# Designing a minibinder against a legume tetratricopeptide repeat protein

Leucines and phenylalanines share this largely helical site with polar and charged residues, so a binder must cover a greasy surface without stranding groups that need water or a partner. The target was tetratricopeptide repeat protein 7B-like from Fabaceae, possibly a single domain of it. All structures were computer models, and all binding effects were predicted from them rather than measured.

Target sequence: MAMTGKLFEAQSLNKEAFISYSISLSIEPDYIPSINSTAKLLIKLGMQSLPLARSFLMNALRLEPTNQDAWFNLGLVSKMEGSLQQAADCFQAAYELALSTPVQKFE

Starting binder, 81 residues: SKRKKIWSLINQIVLILIYVLILEEEEEEGGGGSSEEVYYAIQIAKKKFKELSKEVKELDDDEDEDIKEPYNALKDILKKF

Co-folded model of the target and the binder:
Amino acid sequence: MAMTGKLFEAQSLNKEAFISYSISLSIEPDYIPSINSTAKLLIKLGMQSLPLARSFLMNALRLEPTNQDAWFNLGLVSKMEGSLQQAADCFQAAYELALSTPVQKFE
Amino acid sequence: SKRKKIWSLINQIVLILIYVLILEEEEEEGGGGSSEEVYYAIQIAKKKFKELSKEVKELDDDEDEDIKEPYNALKDILKKF
Repeated sequence: MAMTGKLFEAQSLNKEAFISYSISLSIEPDYIPSINSTAKLLIKLGMQSLPLARSFLMNALRLEPTNQDAWFNLGLVSKMEGSLQQAADCFQAAYELALSTPVQKFE
Repeated sequence: SKRKKIWSLINQIVLILIYVLILEEEEEEGGGGSSEEVYYAIQIAKKKFKELSKEVKELDDDEDEDIKEPYNALKDILKKF
């Protein structure tokens, strides 16, 4: 029963982190950092998981339309799906949010 | 609330499927003995999907497309198992 995370850590997937995300989302499904982290895992798992990743990211943007990470990850999903104009639009939104957040403090 | 319960079920099923995919990668690399874990994880995911389906059927057709999209995506993924 000795489960090592060595290989998954090398491939940037961690079983213990997965269990933690599962517990967090079971308790609070609207916790945006966990939604984003789950979407990132779905993106890493490949093309078959992209519709789910998109759905998670759209839910995060419904809850917080100014979430930079969700826009960036939606851009990644769109790019992987071949929707290059949509990806560019998403990346632009993430970039604009990054410019406004630390300097403007919610302008 | 009904939406919060539905998303909790979606999240649980998604995380089980991610766990299954991790296990399947381990089998390819390690050659080893996790088919039983995959089988039971899929049965748990299917059972939770039945519960999710019950909750989604109680929704009106026109207002909850943001829930039906991940529901349909999960349905399609689970057909493969």

The binder met the target through its first and third helices. Each candidate was built from, and compared with, the best design so far.

## Ile22→Thr and Ala73→Glu

Binder Ile22, in helix 1, lay against target Phe8 and Leu13, while Ala73, in helix 3, met target Leu52. Predicted binding became stronger, and both changes were kept. Thr22 only grazed target Phe18, but Glu73 reached Pro51 as well as Leu52. Its longer side chain may have added packing, though either change could have been responsible.

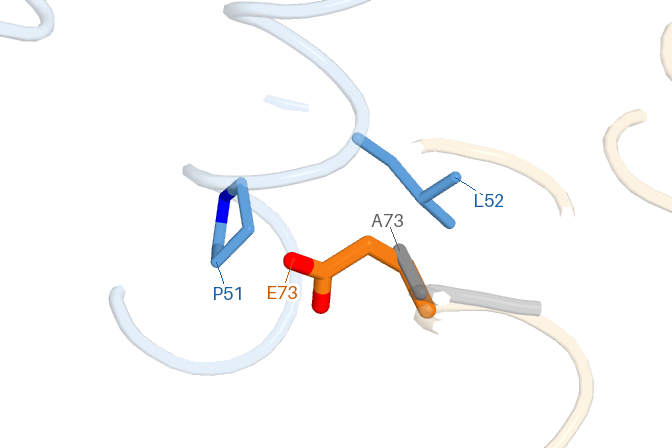
Ala73→Glu beside target Pro51 and Leu52, with the old side chain gray, the new one orange and target residues blue. In every panel, a dashed line is a polar contact in that particular model; the text follows the consensus of the predictions, so the two can differ.

## Asn11→Trp and Pro70→Phe

Binder Asn11 touched target Leu25 and Phe56, and Pro70 rested on target Ser55. The candidate was far less likely to bind, by the model, and had no reliable pose. Two bulky rings may have overcrowded the interface.

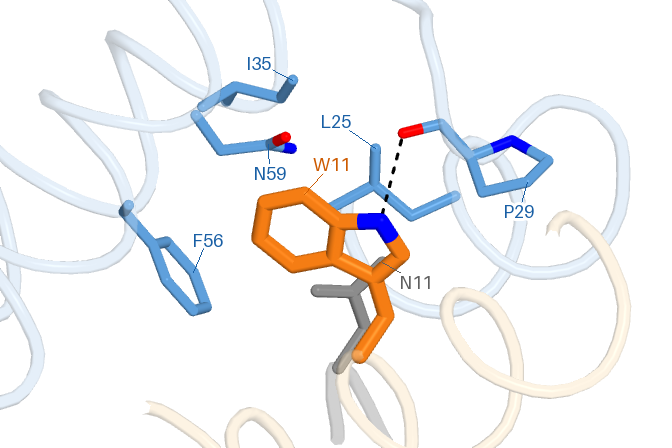
Asn11→Trp near target Leu25, Phe56 and Asn59.

## Val14→Ile and Leu15→Met

Midway along helix 1, Val14 contacted target Leu42, Leu52 and Phe56, while Leu15 met target Tyr21 and Ser22. Predicted binding was much weaker, with no dependable placement. Even isoleucine's one extra carbon might have been too much among those hydrophobic neighbours.

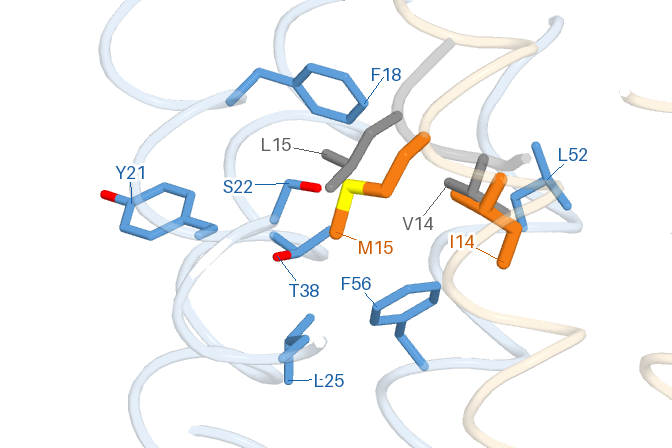
Val14→Ile and Leu15→Met among target Phe18, Tyr21, Ser22, Leu52 and Phe56.

## Tyr19→His and Leu21→Ile

Binder Tyr19 brushed target Lys15, and Leu21 leaned on target Leu45. Predicted binding was essentially unchanged, and neither change was kept. Ile21 preserved the hydrophobic contact, while His19 found no lasting partner. Elsewhere, binder Lys4 lost its salt bridge to target Glu28, and binder Ile18 left target Phe18.

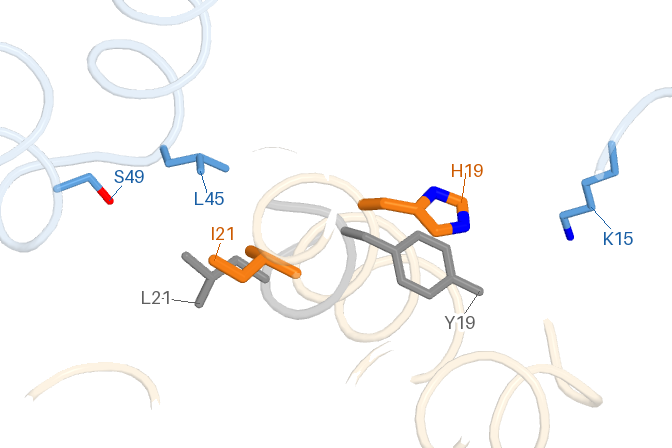
Tyr19→His and Leu21→Ile near target Lys15, Leu45 and Ser49.

## Asn11→Glu and Pro70→Tyr

These changes again replaced the binder's contacts with target Leu25, Phe56 and Ser55. They were expected to reduce affinity greatly, and no convincing complex emerged. Both candidates altering this pair had put an aromatic ring at 70, a plausible culprit, although losing Asn11 fitted equally well.

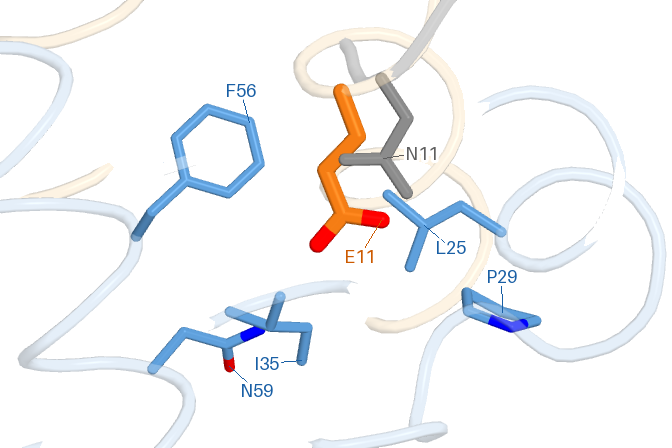
Asn11→Glu near target Leu25, Phe56 and Asn59.

## Glu26→Gln and Asp66→Pro

Binder Glu26 had no stable partner, and Asp66, in helix 3, lightly touched target Arg62. Predicted binding weakened. Gln26 reached target Gln11, and Pro66 packed against Arg62. Binder Arg3 traded Arg62 for a salt bridge with target Asp30, and binder Leu15 gained target Phe18. Removing two acids, or straining a helix with proline, may have outweighed those gains.

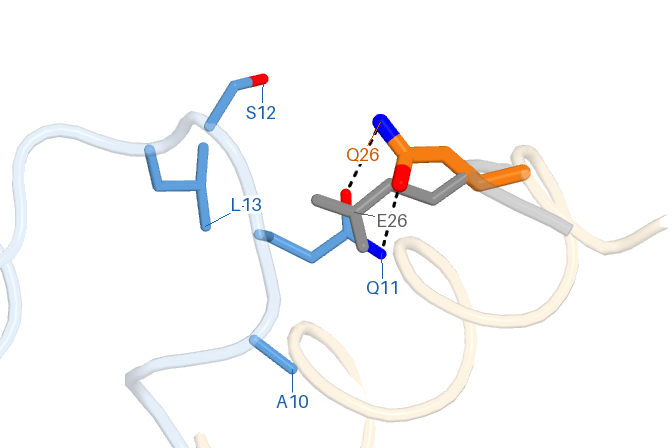
Glu26→Gln near target Gln11, Ser12 and Leu13.

## Leu15→Met and Glu69→Gln

Binder Leu15 sat against target Tyr21 and Ser22, while Glu69 skimmed target Ser55. The candidate was about as likely to bind, by the model, and was set aside. Met15 loosely touched target Phe18, Ser22, Leu25 and Thr38, and Gln69 grazed Pro51 and Ser55. Binder Lys4 and Ile18 again lost target Glu28 and Phe18, respectively. Methionine seemed tolerable, pointing suspicion for the earlier loss toward Ile14.

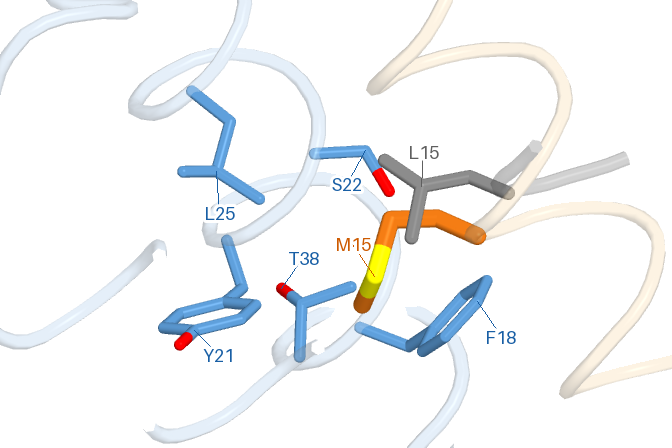
Leu15→Met among target Phe18, Tyr21, Ser22, Leu25 and Thr38.

## Trp7→Asp and Glu73→Ala

Binder Trp7 covered target Phe56 and Asn59, and Glu73 lay over target Pro51 and Leu52. Predicted binding fell sharply, leaving the pose uncertain. Since the starting design had managed with Ala73, the likelier cause was replacing a broad indole with a small charge beside Phe56.

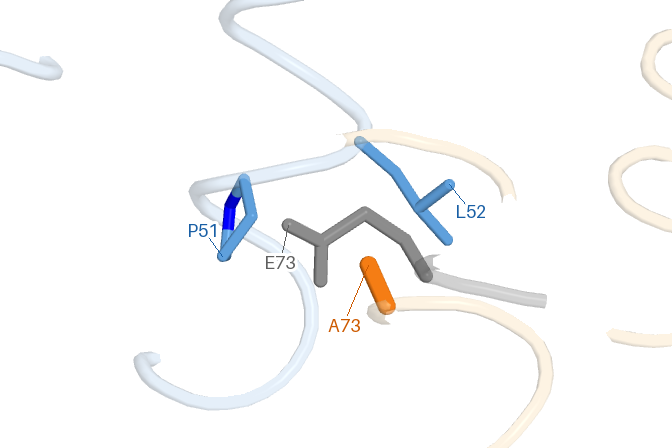
Glu73→Ala beside target Pro51 and Leu52.

## Arg3→Met and Lys80→Gln

Binder Arg3 packed against target Arg62 despite their like charges, and Lys80, ending helix 3, hydrogen-bonded to target Gln48. The pair was expected to reduce affinity severely, and no trustworthy pose remained. Any relief from repulsion was apparently insufficient, perhaps because the lysine's bond mattered more.

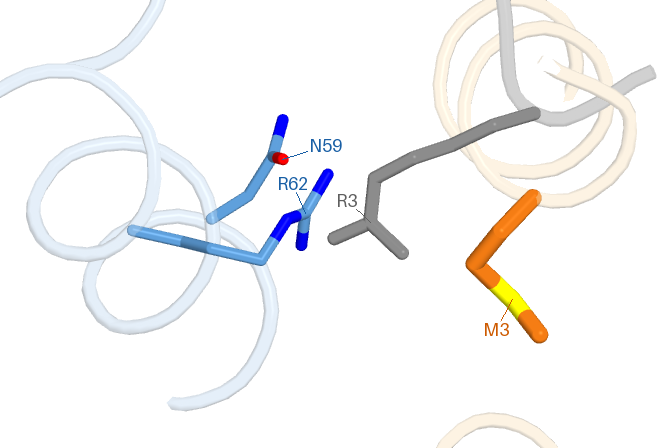
Arg3→Met near target Asn59 and Arg62.

## Lys4→Leu and Val14→Ile

Binder Lys4 formed a salt bridge with target Glu28 and touched Pro29 in the same loop; Val14 faced target Leu42, Leu52 and Phe56. Binding became far less likely, by the model, which could not settle the complex. Leucine cannot form that bridge, and Ile14 may again have crowded its neighbours.

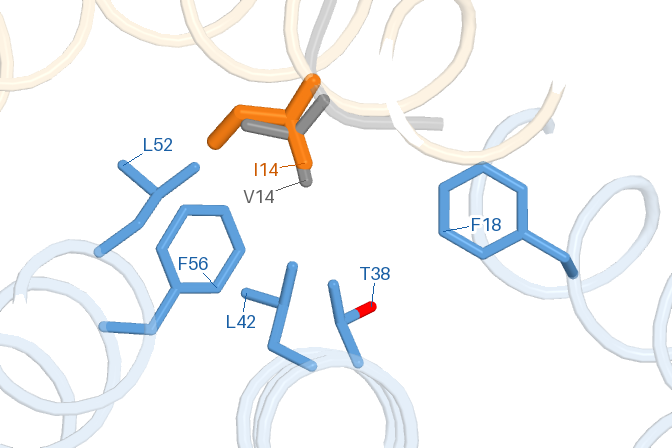
Val14→Ile among target Leu42, Leu52 and Phe56.

## Arg3→Gln and Lys4→Tyr

These adjacent binder residues had met target Arg62 and the Glu28–Pro29 loop, respectively. Predicted binding was far weaker, without a credible pose. Removing both positive charges near target Glu28 and Asp30 probably cost electrostatic attraction.

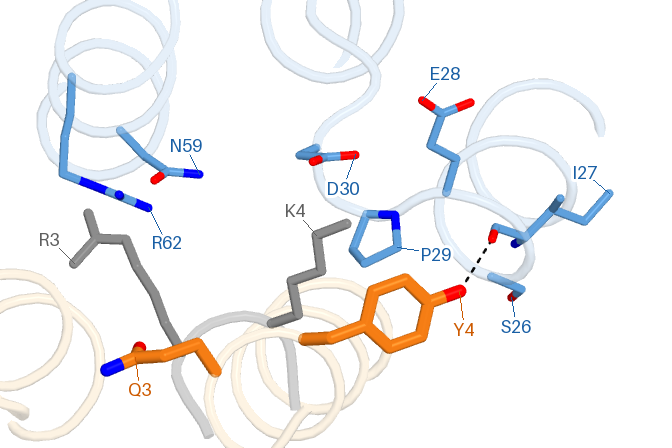
Arg3→Gln and Lys4→Tyr near target Glu28, Pro29, Asp30 and Arg62.

## Leu15→His and Leu21→Met

Binder Leu15 contacted target Tyr21 and Ser22, and Leu21 contacted target Leu45. The changes were expected to enhance affinity, and both were carried forward. His15 packed against target Phe18, Ser22, Leu25 and Thr38 and hydrogen-bonded to Thr38, while Met21 retained Leu45. A flat ring with polar nitrogens plausibly suited this mixed patch, although histidine was not tested alone.

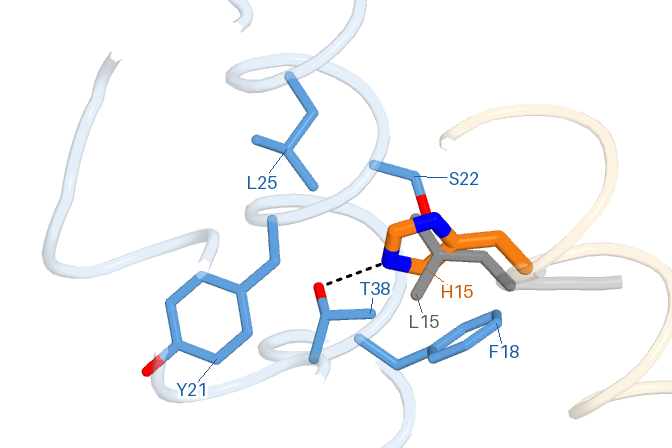
Leu15→His among target Phe18, Ser22, Leu25 and Thr38.

## Arg3→Gly and Glu26→Gln

Binder Arg3 sat near the like-charged target Arg62, and Glu26 just reached target Thr4. The candidate was less likely to bind, by the model. The pose shifted, and neither new residue held a contact. Glycine may have loosened the start of helix 1.

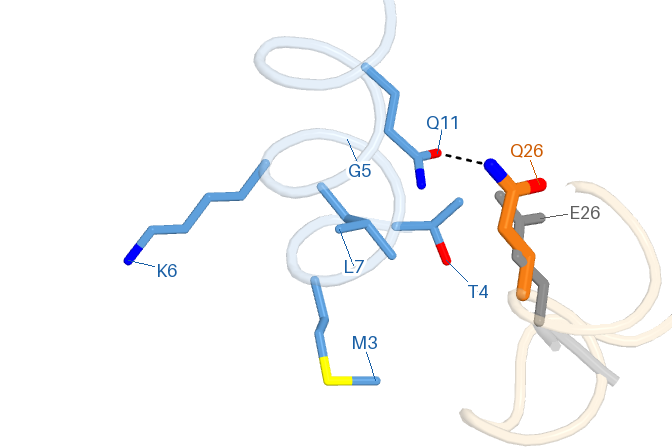
Glu26→Gln near target Thr4, Leu7 and Gln11.

## Ile10→Gln, Ile18→Leu, Glu26→Tyr and Leu74→Phe

Binder Ile10 touched target Phe56, and Ile18 nestled among target Phe18, Leu41, Leu42 and Leu45. Glu26 grazed target Thr4, and Leu74 met target Leu52. Predicted binding dropped steeply, with no well-defined complex. Making one hydrophobic contact polar while reshaping others probably spoiled the fit, but no single change could be blamed.

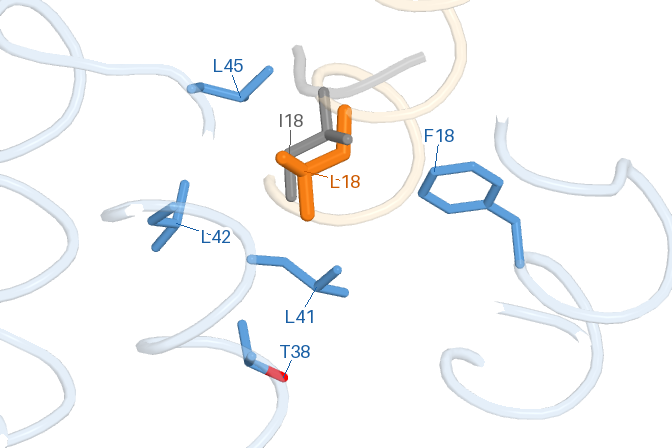
Ile18→Leu among target Phe18, Leu41, Leu42 and Leu45.

## Arg3→Glu and Glu26→Gln

The outgoing Arg3 lay close to target Arg62, and Glu26 brushed target Thr4. This combination was expected to reduce affinity. Glu3 did form a salt bridge with Arg62, while Gln26 had no steady partner, so the contacts did not explain the loss. Every candidate carrying Gln26 had weaker predicted binding, though always alongside another change.

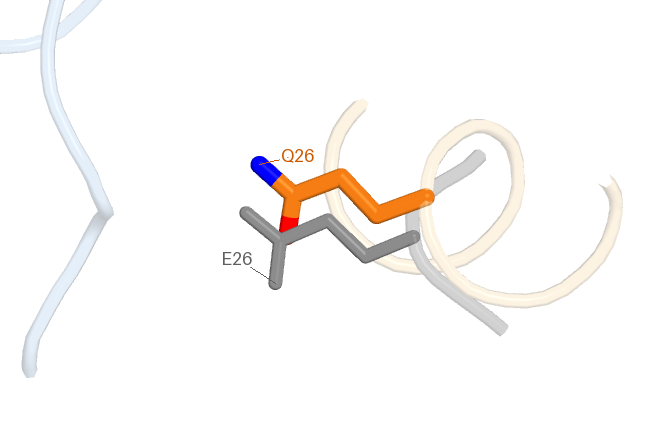
Glu26→Gln, with the old binder overlaid on the new pose and no target residue near enough to draw.

## Val14→Ala, Glu25→Gln, Ser35→Gln and Glu65→Ala

Binder Val14 touched target Leu42, Leu52 and Phe56, and Glu25 touched target Leu7. Ser35, in helix 2, and Glu65, in helix 3, had no persistent contacts. Predicted binding strengthened, and all four changes were kept. Ala14 retained only Phe56, Gln25 grazed target Leu45, and Gln35 and Ala65 remained unengaged. Binder Met21 gained packing with target Gln48, and Lys80 regained its hydrogen bond there. A smaller residue at 14 may have let the helices seat better, consistent with the isoleucine results but not isolated here.

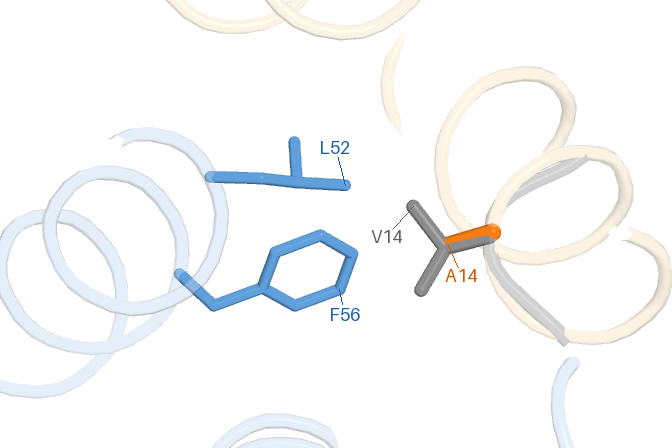
Val14→Ala near target Leu52 and Phe56, with the old binder overlaid on the new pose.

## Lys4→Arg, His15→Phe, Tyr19→His and Lys80→Ala

Binder Lys4 engaged target Glu28 and Pro29, and His15 touched target Ser22 and hydrogen-bonded to Thr38. Tyr19 lay on target Phe18, and Lys80 bonded to target Gln48. The candidate was much less likely to bind, by the model.

Arg4 kept the loop contacts and added a hydrogen bond to target Ile27's backbone. Phe15 packed broadly but could not bond to Thr38, while His19 and Ala80 lost their partners. Binder Ile18 and Met21 also left target Leu41 and Gln48, respectively. The lost hydrogen bonds and packing probably outweighed the gains.

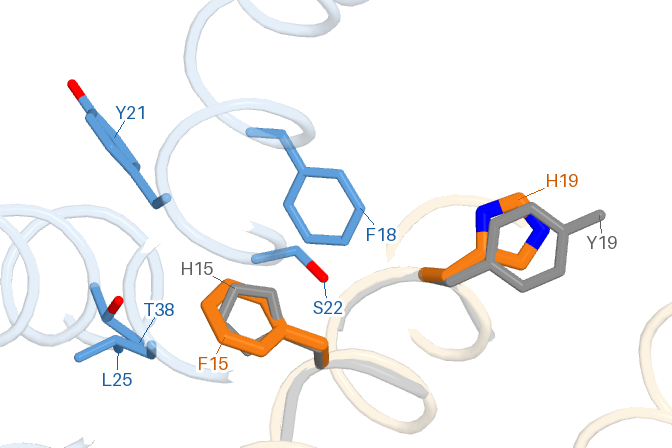
His15→Phe and Tyr19→His near target Phe18, Ser22 and Thr38, with the old binder overlaid on the new pose.

## The overall best design

The best design combined Val14→Ala, Leu15→His, Leu21→Met, Ile22→Thr, Glu25→Gln, Ser35→Gln, Glu65→Ala and Ala73→Glu. Its predicted binding was far stronger than the starting design's, and its interface was confidently modelled.

Final sequence: SKRKKIWSLINQIAHILIYVMTLEQEEEEGGGGSQEEVYYAIQIAKKKFKELSKEVKELDDDEDADIKEPYNELKDILKKF

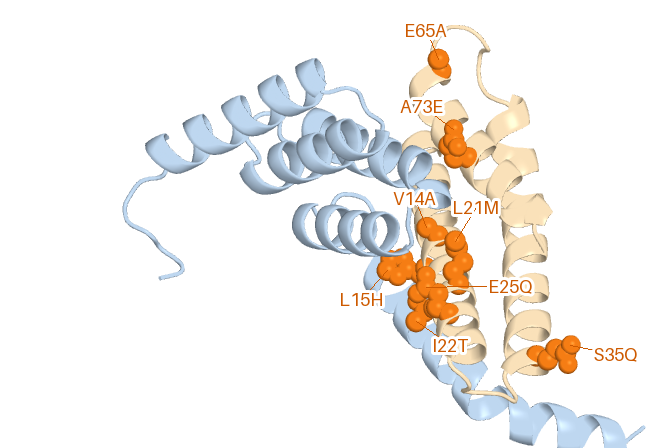
The final complex, with the target pale blue, the binder pale orange and side chains differing from the start as orange spheres.

## What this target wants from a binder

The predictions favored hydrophobic cover for the target's greasy surface: binder Trp7, Ile10 and a small Ala14 on Phe56; Ile18 and Met21 along the Leu41–Leu45 patch; Tyr19 on Phe18; and Leu74, Ile77 and Glu73's long side chain on Leu52. Compact Asn11 and Pro70 completed the fit against target Phe56 and Ser55.

Around that core, they favored specific polar pairings: binder His15 with target Thr38, Lys4 with Glu28, and Lys80 with Gln48.

They disfavored candidates with aromatic bulk at binder position 70, isoleucine at 14, charged or small polar replacements at 7 or 10, uncharged residues at 4 or 80, or substitutions of Asn11, Glu26 or even the seemingly repulsive Arg3. Because changes always came in groups, these preferences remained inferences.